# Substitutions in a nanobody directed at a Pseudomonas nucleotidyl transferase domain protein

The starting design was a 118-residue nanobody (VHH), modelled against a mostly helical surface of a Pseudomonas polymerase nucleotidyl transferase domain-containing protein. All structures, and all gains and losses in binding, were computational estimates rather than measurements.

Target sequence: MANTDLDSLFSQHYSNAKTMEFPAFIGNKATCNPINSAPYLTSLSRFFEEPKDPKRSLLCARLKTAIAELAMADIGVEIILIGGSFLDSTVIPGDLDCVLFYSLSAETSTLDFQQWQYQMKKQDLDARLIPMDSNPLIMWKAALFFAVLYTQRKNAEGVPTGLILIDCKR

Starting nanobody, numbered sequentially rather than by an antibody scheme: QVQLVESGGGLVQPGGSLRLSCAASGFTFDNYLDIWVRQAPGKGPEWIAYIDSGGNTDRDDSTKGRFTISRDNAKNTLYLQMTSLKPEDTALYYCARTDDDNPQLVYRGPGTQVTVSS

Backbone model:
């Protein structure tokens, strides 16, 4: 698949959105142009290597740890949706709101998903695990639900906060 | 050949101290996120502390003030200093190393047993 041209396009739109604090819509108005709106696409490495304040760096280190723990349990995180106050550089976020879309590399996993989510919440990760290697309508239902939920937040200027979508396979 | 090997575990009385080591070799990347994890019988894995490529550290609140992670880059060795040990700290302790920019590329050691009992 020729993803390189799409990667360059969405990388530039991510860069523009970052300078505007990831609004739901660039220009703060809904348009018929999806390239000017959330979710903004990026790669796992780019998301983590970008400079961050100390609190966001801590939350990112906790997310990296969570991804590594899942990988050790044969749970491959393929896509991450990020929302909430983490995207709003005018505040210090209390937590990181995310949805991790996963596939299994083994037939069984030893992970207790409810206990995992509880431990993540103790680390200020408001994280959800959604399977993507089953019925694709389930993945879409969950993705659309959290997109609506996360964009309910507005920043101090009343601008709706957008979303970041991370491709973990790049 | 990538390798992580833990050492320093053993039997210790409550209130005691241990220093765990994790010797790393064979890694081809140089931006590490290094993690200590423990797993008690019948429980899932529990991260304890990390140290990133810049040397920044954090630890889980459950071990507050008792466990300290450090790394000697010259010896390529990760440490976990444990103090005021309690019976609930009994677990298999292992280190994991991941690429700081790609946390799905993770390696772990076989672990070292820590048993805290009188």
């Amino acid at each position: 698949m020729a993803n390189t041209d799409l990667d360059s396009l969405f990388s530039q739109h991510y860069s523009n959105a970052k300078t505007m604090e990831f609004p739901a819509f660039i220009g703060n108005k809904a348009t018929c142009n999806p390239i000017n709106s959330a979710p903004y696409l990026t790669s796992l490495s780019r998301f983590f290597e970008e400079p961050k304040d100390p609190k966001r760096s801590l939350l990112c280190a906790r997310l990296k740890t969570a991804i590594a723990e899942l990988a050790m349990a044969d749970i491959g995180v393929e896509i991450i949706l990020i929302g909430g106050s983490f995207l709003d550089s005018t505040v210090i976020p209390g937590d990181l709101d995310c949805v991790l879309f996963y596939s299994l590399s083994a037939e069984t996993s030893t992970l207790d998903f409810q206990q995992w989510q509880y431990q993540m919440k103790k680390q200020d990760l408001d994280a959800r695990l959604i399977p993507m290697d089953s019925n694709p309508l389930i993945m879409w239902k969950a993705a659309l639900f959290f997109a609506v939920l996360y964009t309910q937040r507005k920043n101090a200027e009343g601008v709706p906060t957008g979303l970041i979508l991370i491709d973990c396979k790049r | 050949q990538v390798q992580l090997v833990e050492s320093g575990g053993g039997l210790v009385q409550p209130g005691g101290s241990l220093r765990l080591s994790c010797a790393a070799s064979g890694f081809t990347f140089d931006n590490y996120l290094d993690i200590w994890v423990r797993q008690a019988p019948g429980k899932g894995p529990e991260w304890i502390a990390y140290i990133d490529s810049g040397g920044n550290t954090d630890r889980d609140d459950s071990t507050k003030g008792r466990f300290t992670i450090s790394r000697d880059n010259a010896k390529n060795t990760l440490y976990l200093q444990m103090t005021s040990l309690k019976p609930e700290d009994t677990a298999l302790y292992y280190c994991a190393r991941t690429d700081d920019d790609n946390p799905q590329l993770v390696y772990r050691g076989p672990g070292t047993q820590v048993t805290v009992s009188s």

The binder's CDR3 rested P103 against target L44, F48, K64 and I67, and V106 against target A68 and M72. Binder D100 formed a salt bridge with target K64, and binder Q104 hydrogen-bonded to the backbone of target V77, on a strand. CDR1 met target K64 and T65, CDR2 met L58, A61 and R62, and the framework reached T65, E69, M72 and Q123. Every substitution was made in the binder, on the best design up to that point, called the current lead.

## 1. D100I

With D100I, the binder was expected to bind less tightly. D100 had made a salt bridge and a backbone hydrogen bond with target K64. The variant could not be placed reliably, but isoleucine carries no charge, so loss of the ion pair was a likely cause.

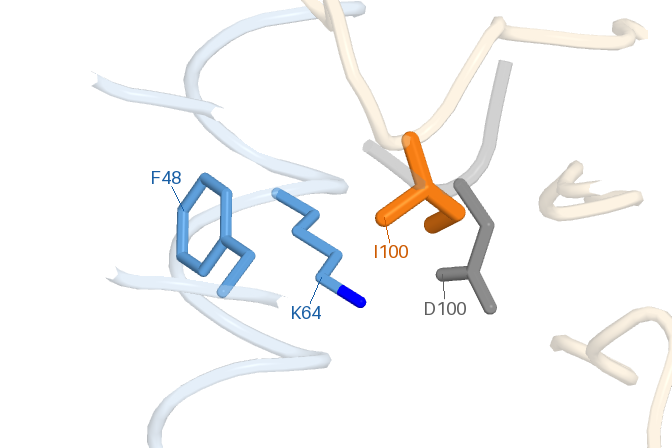
D100I laid onto the earlier pose near target F48 and K64, with the old side chain gray, the new one orange and target residues blue. Throughout, dashed lines are the polar contacts of just the one model drawn; the text counts only contacts that most of the models share.

## 2. L33V/Q104L

Versus the current lead, still the starting design, L33V/Q104L was predicted to bind worse. L33 had touched target K64, and Q104 had lain against target I67 and V77. No dependable pose emerged. Valine has a shorter reach and leucine lacks a hydrogen-bonding amide, so either change could have been responsible.

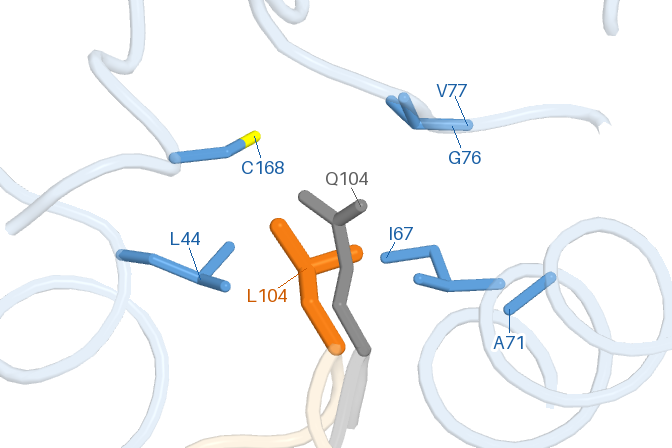
Q104L beside target I67, A71, G76 and V77.

## 3. Q104M

Introducing Q104M gave looser predicted binding and left the pose uncertain. Methionine is similar to glutamine in length but cannot donate a side-chain hydrogen bond, which suggested that the polar link to the target V77 backbone mattered.

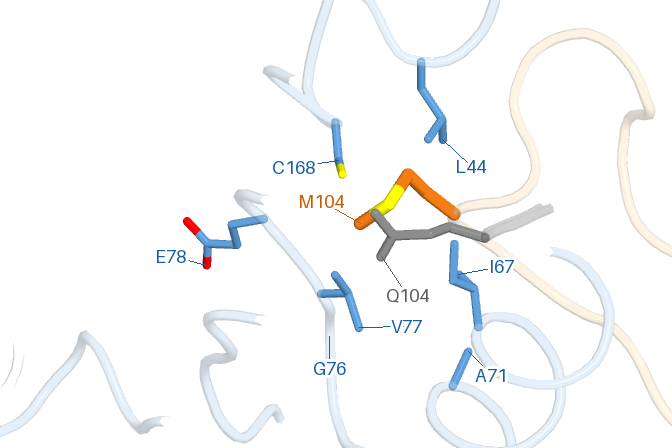
Q104M beside target I67, G76, V77 and E78.

## 4. I35L/Q104G

With I35L/Q104G, the binder was expected to bind less tightly, so the starting design remained the lead. The new contacts could not be assigned. Glycine removed the side chain that had met target I67 and V77, while leucine altered the branching of a residue that had touched target T65. Their effects were not separated.

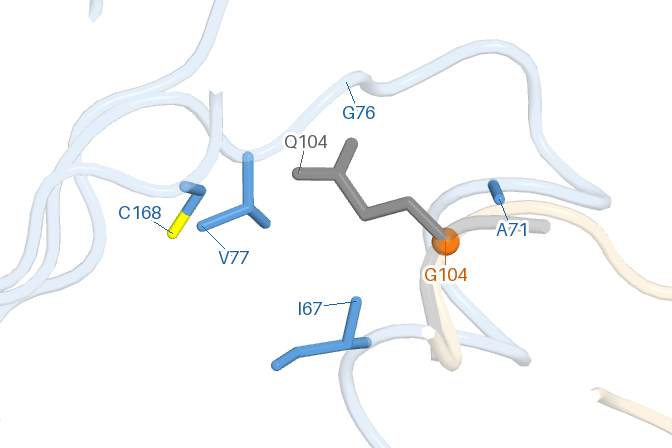
Q104G near target I67, A71 and V77.

## 5. D30S/L33F

Versus the current lead, D30S/L33F was predicted to bind better, and both substitutions were carried forward. Where L33 had touched only target K64, F33 covered A61, K64 and T65, spanning a turn of helix. Binder position 30 made no lasting contact in either form. The ring's broader packing was a plausible explanation, although a contribution from D30S could not be excluded.

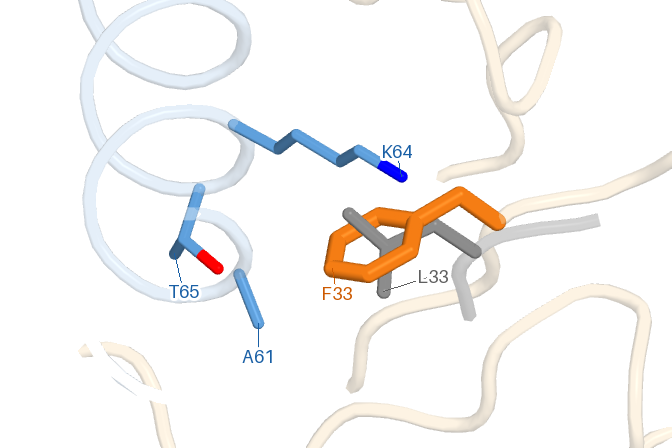
L33F with target A61, K64 and T65.

## 6. L105N

Introducing L105N gave tighter predicted binding, and the variant became the lead. Neither leucine nor asparagine at this CDR3 position engaged the target consistently, so the contacts did not explain the gain.

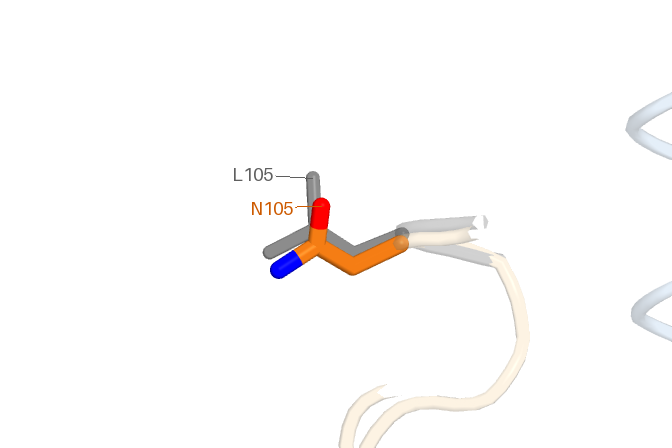
L105N, with no target residue near enough to be drawn.

## 7. F33S/D100T

With F33S/D100T, the binder was expected to bind far less tightly. Its placement was unreliable, but it lacked both the ring that had covered target A61, K64 and T65 and the charge that had paired with K64. Removing two partners of the same lysine may have accounted for the size of the loss.

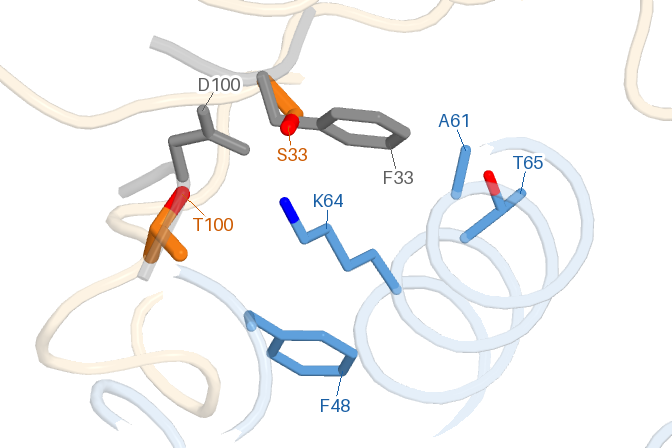
F33S and D100T laid onto the earlier pose, with target F48, A61, K64 and T65.

## 8. I35P/P103N

Versus the current lead, I35P/P103N was predicted to bind far worse, and no trustworthy pose was obtained. Asparagine probably suited the largely nonpolar patch of target L44, F48, K64 and I67 less well than proline had. At binder position 35, formerly against target T65, proline removes a backbone NH and could have disturbed the nanobody fold.

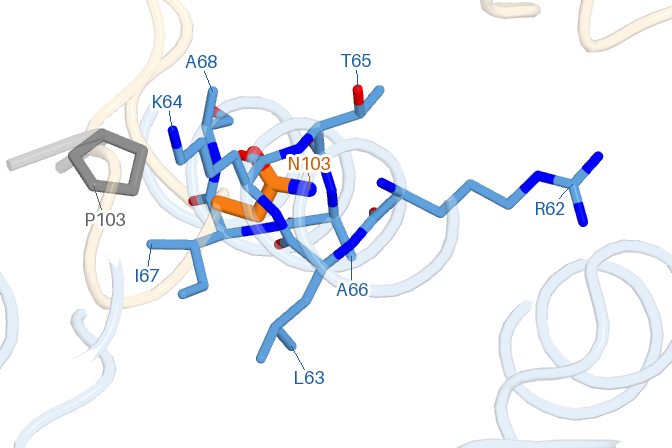
P103N laid onto the earlier pose, with target residues R62 to A68.

## 9. Y50E/D101W

Introducing Y50E/D101W gave much looser predicted binding. W101 packed against target S45, F48 and E49, ending the like-charge approach to E49 but losing a backbone hydrogen bond with S45. E50 hydrogen-bonded to target T65, and binder T98 gained contact with target A68. However, target A61 lost its packing from both Y50 and F33 of the binder. Uncovering A61, placing a charge beside that helix or adding tryptophan's bulk could each have outweighed the new contacts.

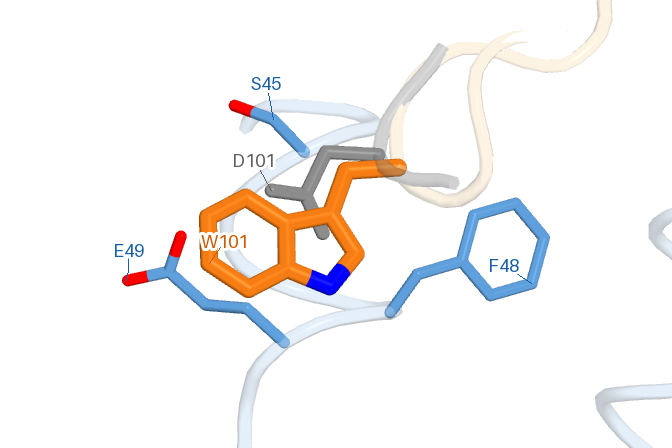
D101W with target S45, F48 and E49.

## 10. D101Y/Q104N

With D101Y/Q104N, the binder was expected to bind more tightly, and both substitutions were kept. Y101 lay against target S45, F48 and E49, presumably relieving repulsion between two acidic side chains. Tryptophan had reached the same residues in variant 9, so those contacts alone did not guarantee a gain. The shorter N104 stopped packing against target V77 but retained the hydrogen bond to its backbone and the contact with I67.

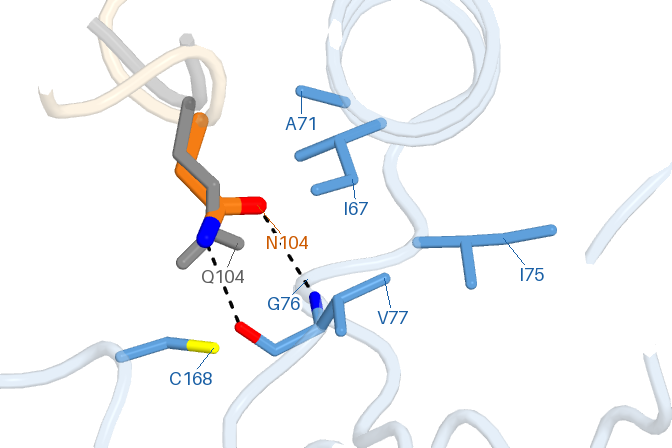
Q104N beside target I67, I75, G76 and V77.

## 11. F33W/V106W

Versus the current lead, F33W/V106W was predicted to bind far worse. F33 had fitted against target A61, K64 and T65, and V106 against target A68, A71 and M72. The variant had no well-defined pose, and one or both tryptophans may have been too large for this closely covered helix face.

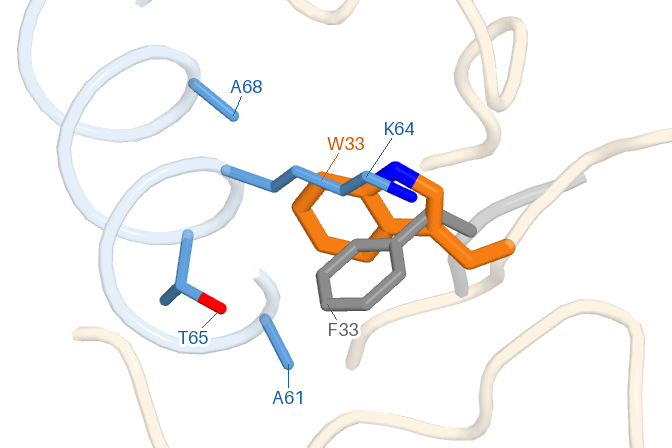
F33W with target A61, K64, T65 and A68.

## 12. Y101H/P103L

Introducing Y101H/P103L gave much looser predicted binding. H101 only grazed target E49, giving up tyrosine's packing there and on S45 and F48. L103 kept proline's partners, while binder N104 shifted its packing from target I67 to G76. The smaller ring at 101, a more flexible loop without proline, or both could have caused the decline.

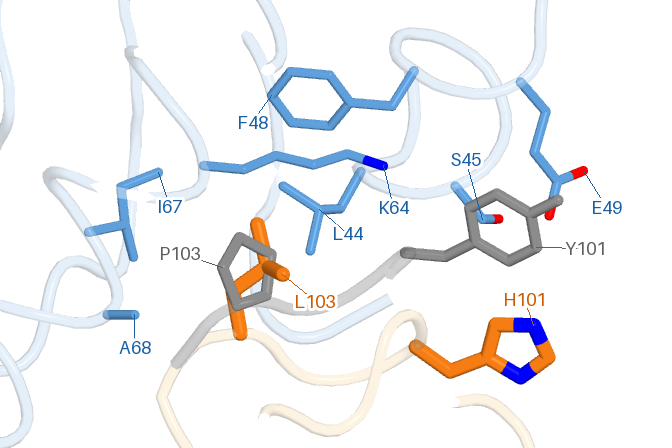
Y101H and P103L with target L44, S45, F48, E49, K64 and I67.

## 13. N104Q

With N104Q, the binder was expected to bind less tightly, so asparagine stayed. The restored glutamine still hydrogen-bonded to the target V77 backbone but leaned on C168 instead of I67, and binder A96 lost contact with target M72. This reversal isolated position 104, suggesting that the shorter amide fitted better and had contributed to the gain in variant 10.

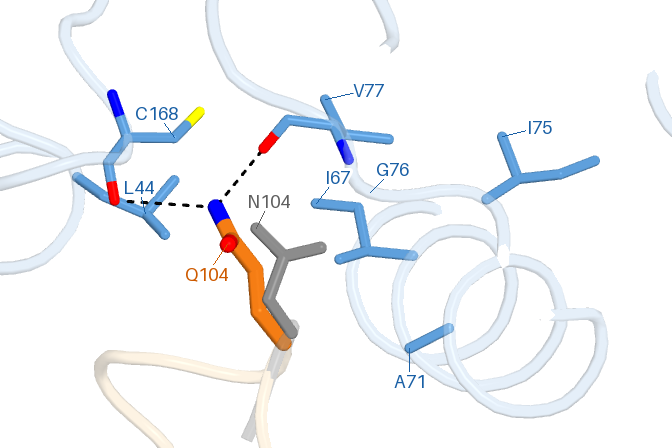
N104Q near target I67, V77 and C168.

## 14. V106F

Versus the current lead, V106F was predicted to bind far worse. F106 touched target A71 and M72 but no longer A68. Binder W47 gained a backbone hydrogen bond to target E69, yet binder I35, N104 and R108 lost their packing on target T65, I67 and M72, respectively. Such scattered losses suggested that the ring wedged the surfaces apart.

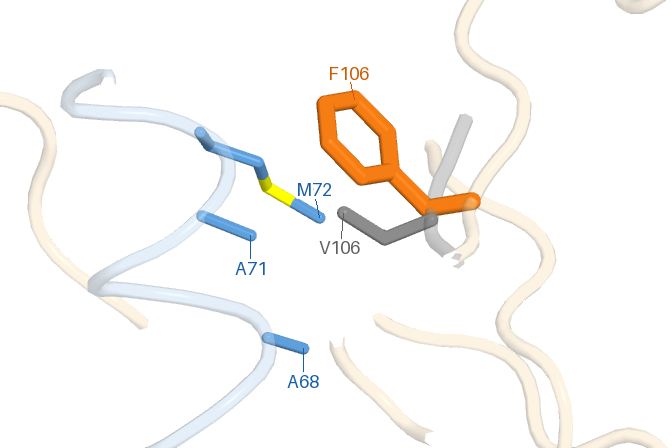
V106F with target A68, A71 and M72.

## 15. T98A

Introducing T98A gave tighter predicted binding, and the substitution was retained. Both threonine and alanine merely brushed target A68, and the differences lay elsewhere. Binder F33 moved from target A61 to A68, binder Y94 gained packing on target M72, and binder Y101 hydrogen-bonded to target E49, although binder N104 left target I67. The smaller side chain may have let its neighbours settle more favorably.

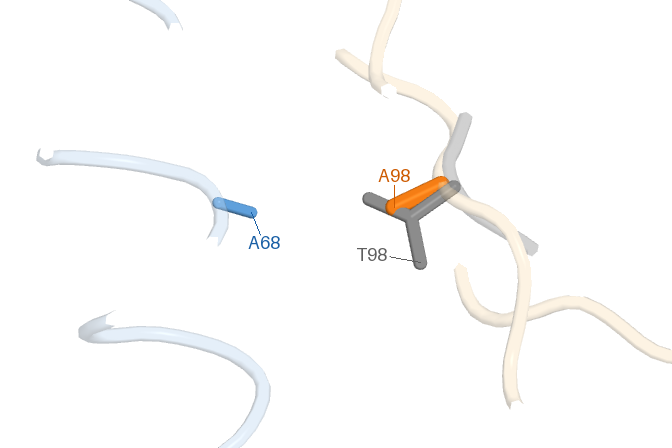
T98A next to target A68.

## 16. N102W/V106L

With N102W/V106L, the binder was expected to bind far less tightly. N102 had touched target L44 and hydrogen-bonded to the C168 backbone, whereas W102 lay against target K169 and R170. L106 kept target M72, now also reached by binder V37, but lost A68 and A71. Binder I35 and P103 lost contact with target T65 and A68, respectively, and binder Y101 lost its hydrogen bond to target E49. Either larger side chain could have unseated the loop.

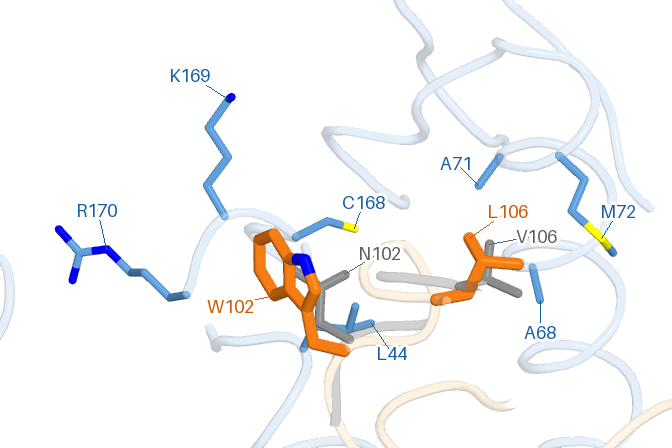
N102W and V106L with target L44, A68, A71, M72 and C168 to R170.

## The resulting design and the target's preferences

The best design was variant 15, carrying D30S/L33F/T98A/D101Y/Q104N/L105N. It was predicted to bind far better than the starting design, and its interface was modelled with confidence.

Final sequence: QVQLVESGGGLVQPGGSLRLSCAASGFTFSNYFDIWVRQAPGKGPEWIAYIDSGGNTDRDDSTKGRFTISRDNAKNTLYLQMTSLKPEDTALYYCARADDYNPNNVYRGPGTQVTVSS

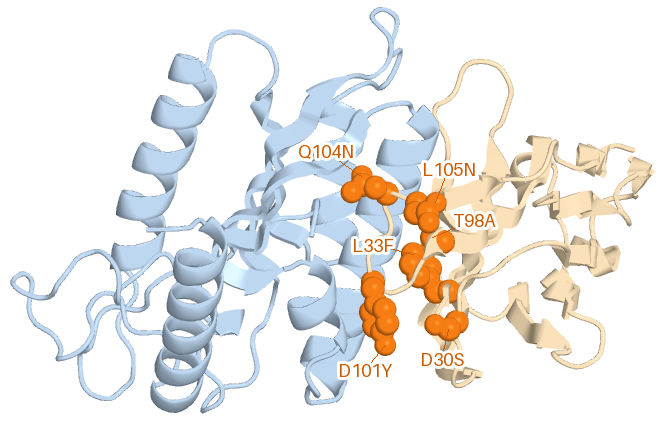
The whole final complex, with the target pale blue, the binder pale orange and side chains that differ from the start as orange spheres.

The predictions favored close nonpolar packing along the target helix from A61 to M72, supplied by binder F33, I35, W47, Y50, P103 and V106, with Y94, A96 and R108 also meeting target M72. Polar anchors surrounded this core. Acidic binder D58 and D100 paired with target R62 and K64, and the short amides of binder N102 and N104 hydrogen-bonded to the target backbone at C168 and V77.

Single substitutions gave the clearest predicted preferences in the binder: aspartate at 100, a small residue at 98, asparagine at 104, compact valine at 106 and, for unclear reasons, asparagine at 105. Phenylalanine at 33 and tyrosine at 101, the latter facing target S45 and E49, were favored only as members of pairs.

The predictions disfavored replacing the charge at 100 or the amide at 104 with nonpolar side chains, and enlarging position 106. Every variant that added a tryptophan, replaced P103, or altered I35 or Y50 also fared worse, although each carried a second substitution that may have shared the cost.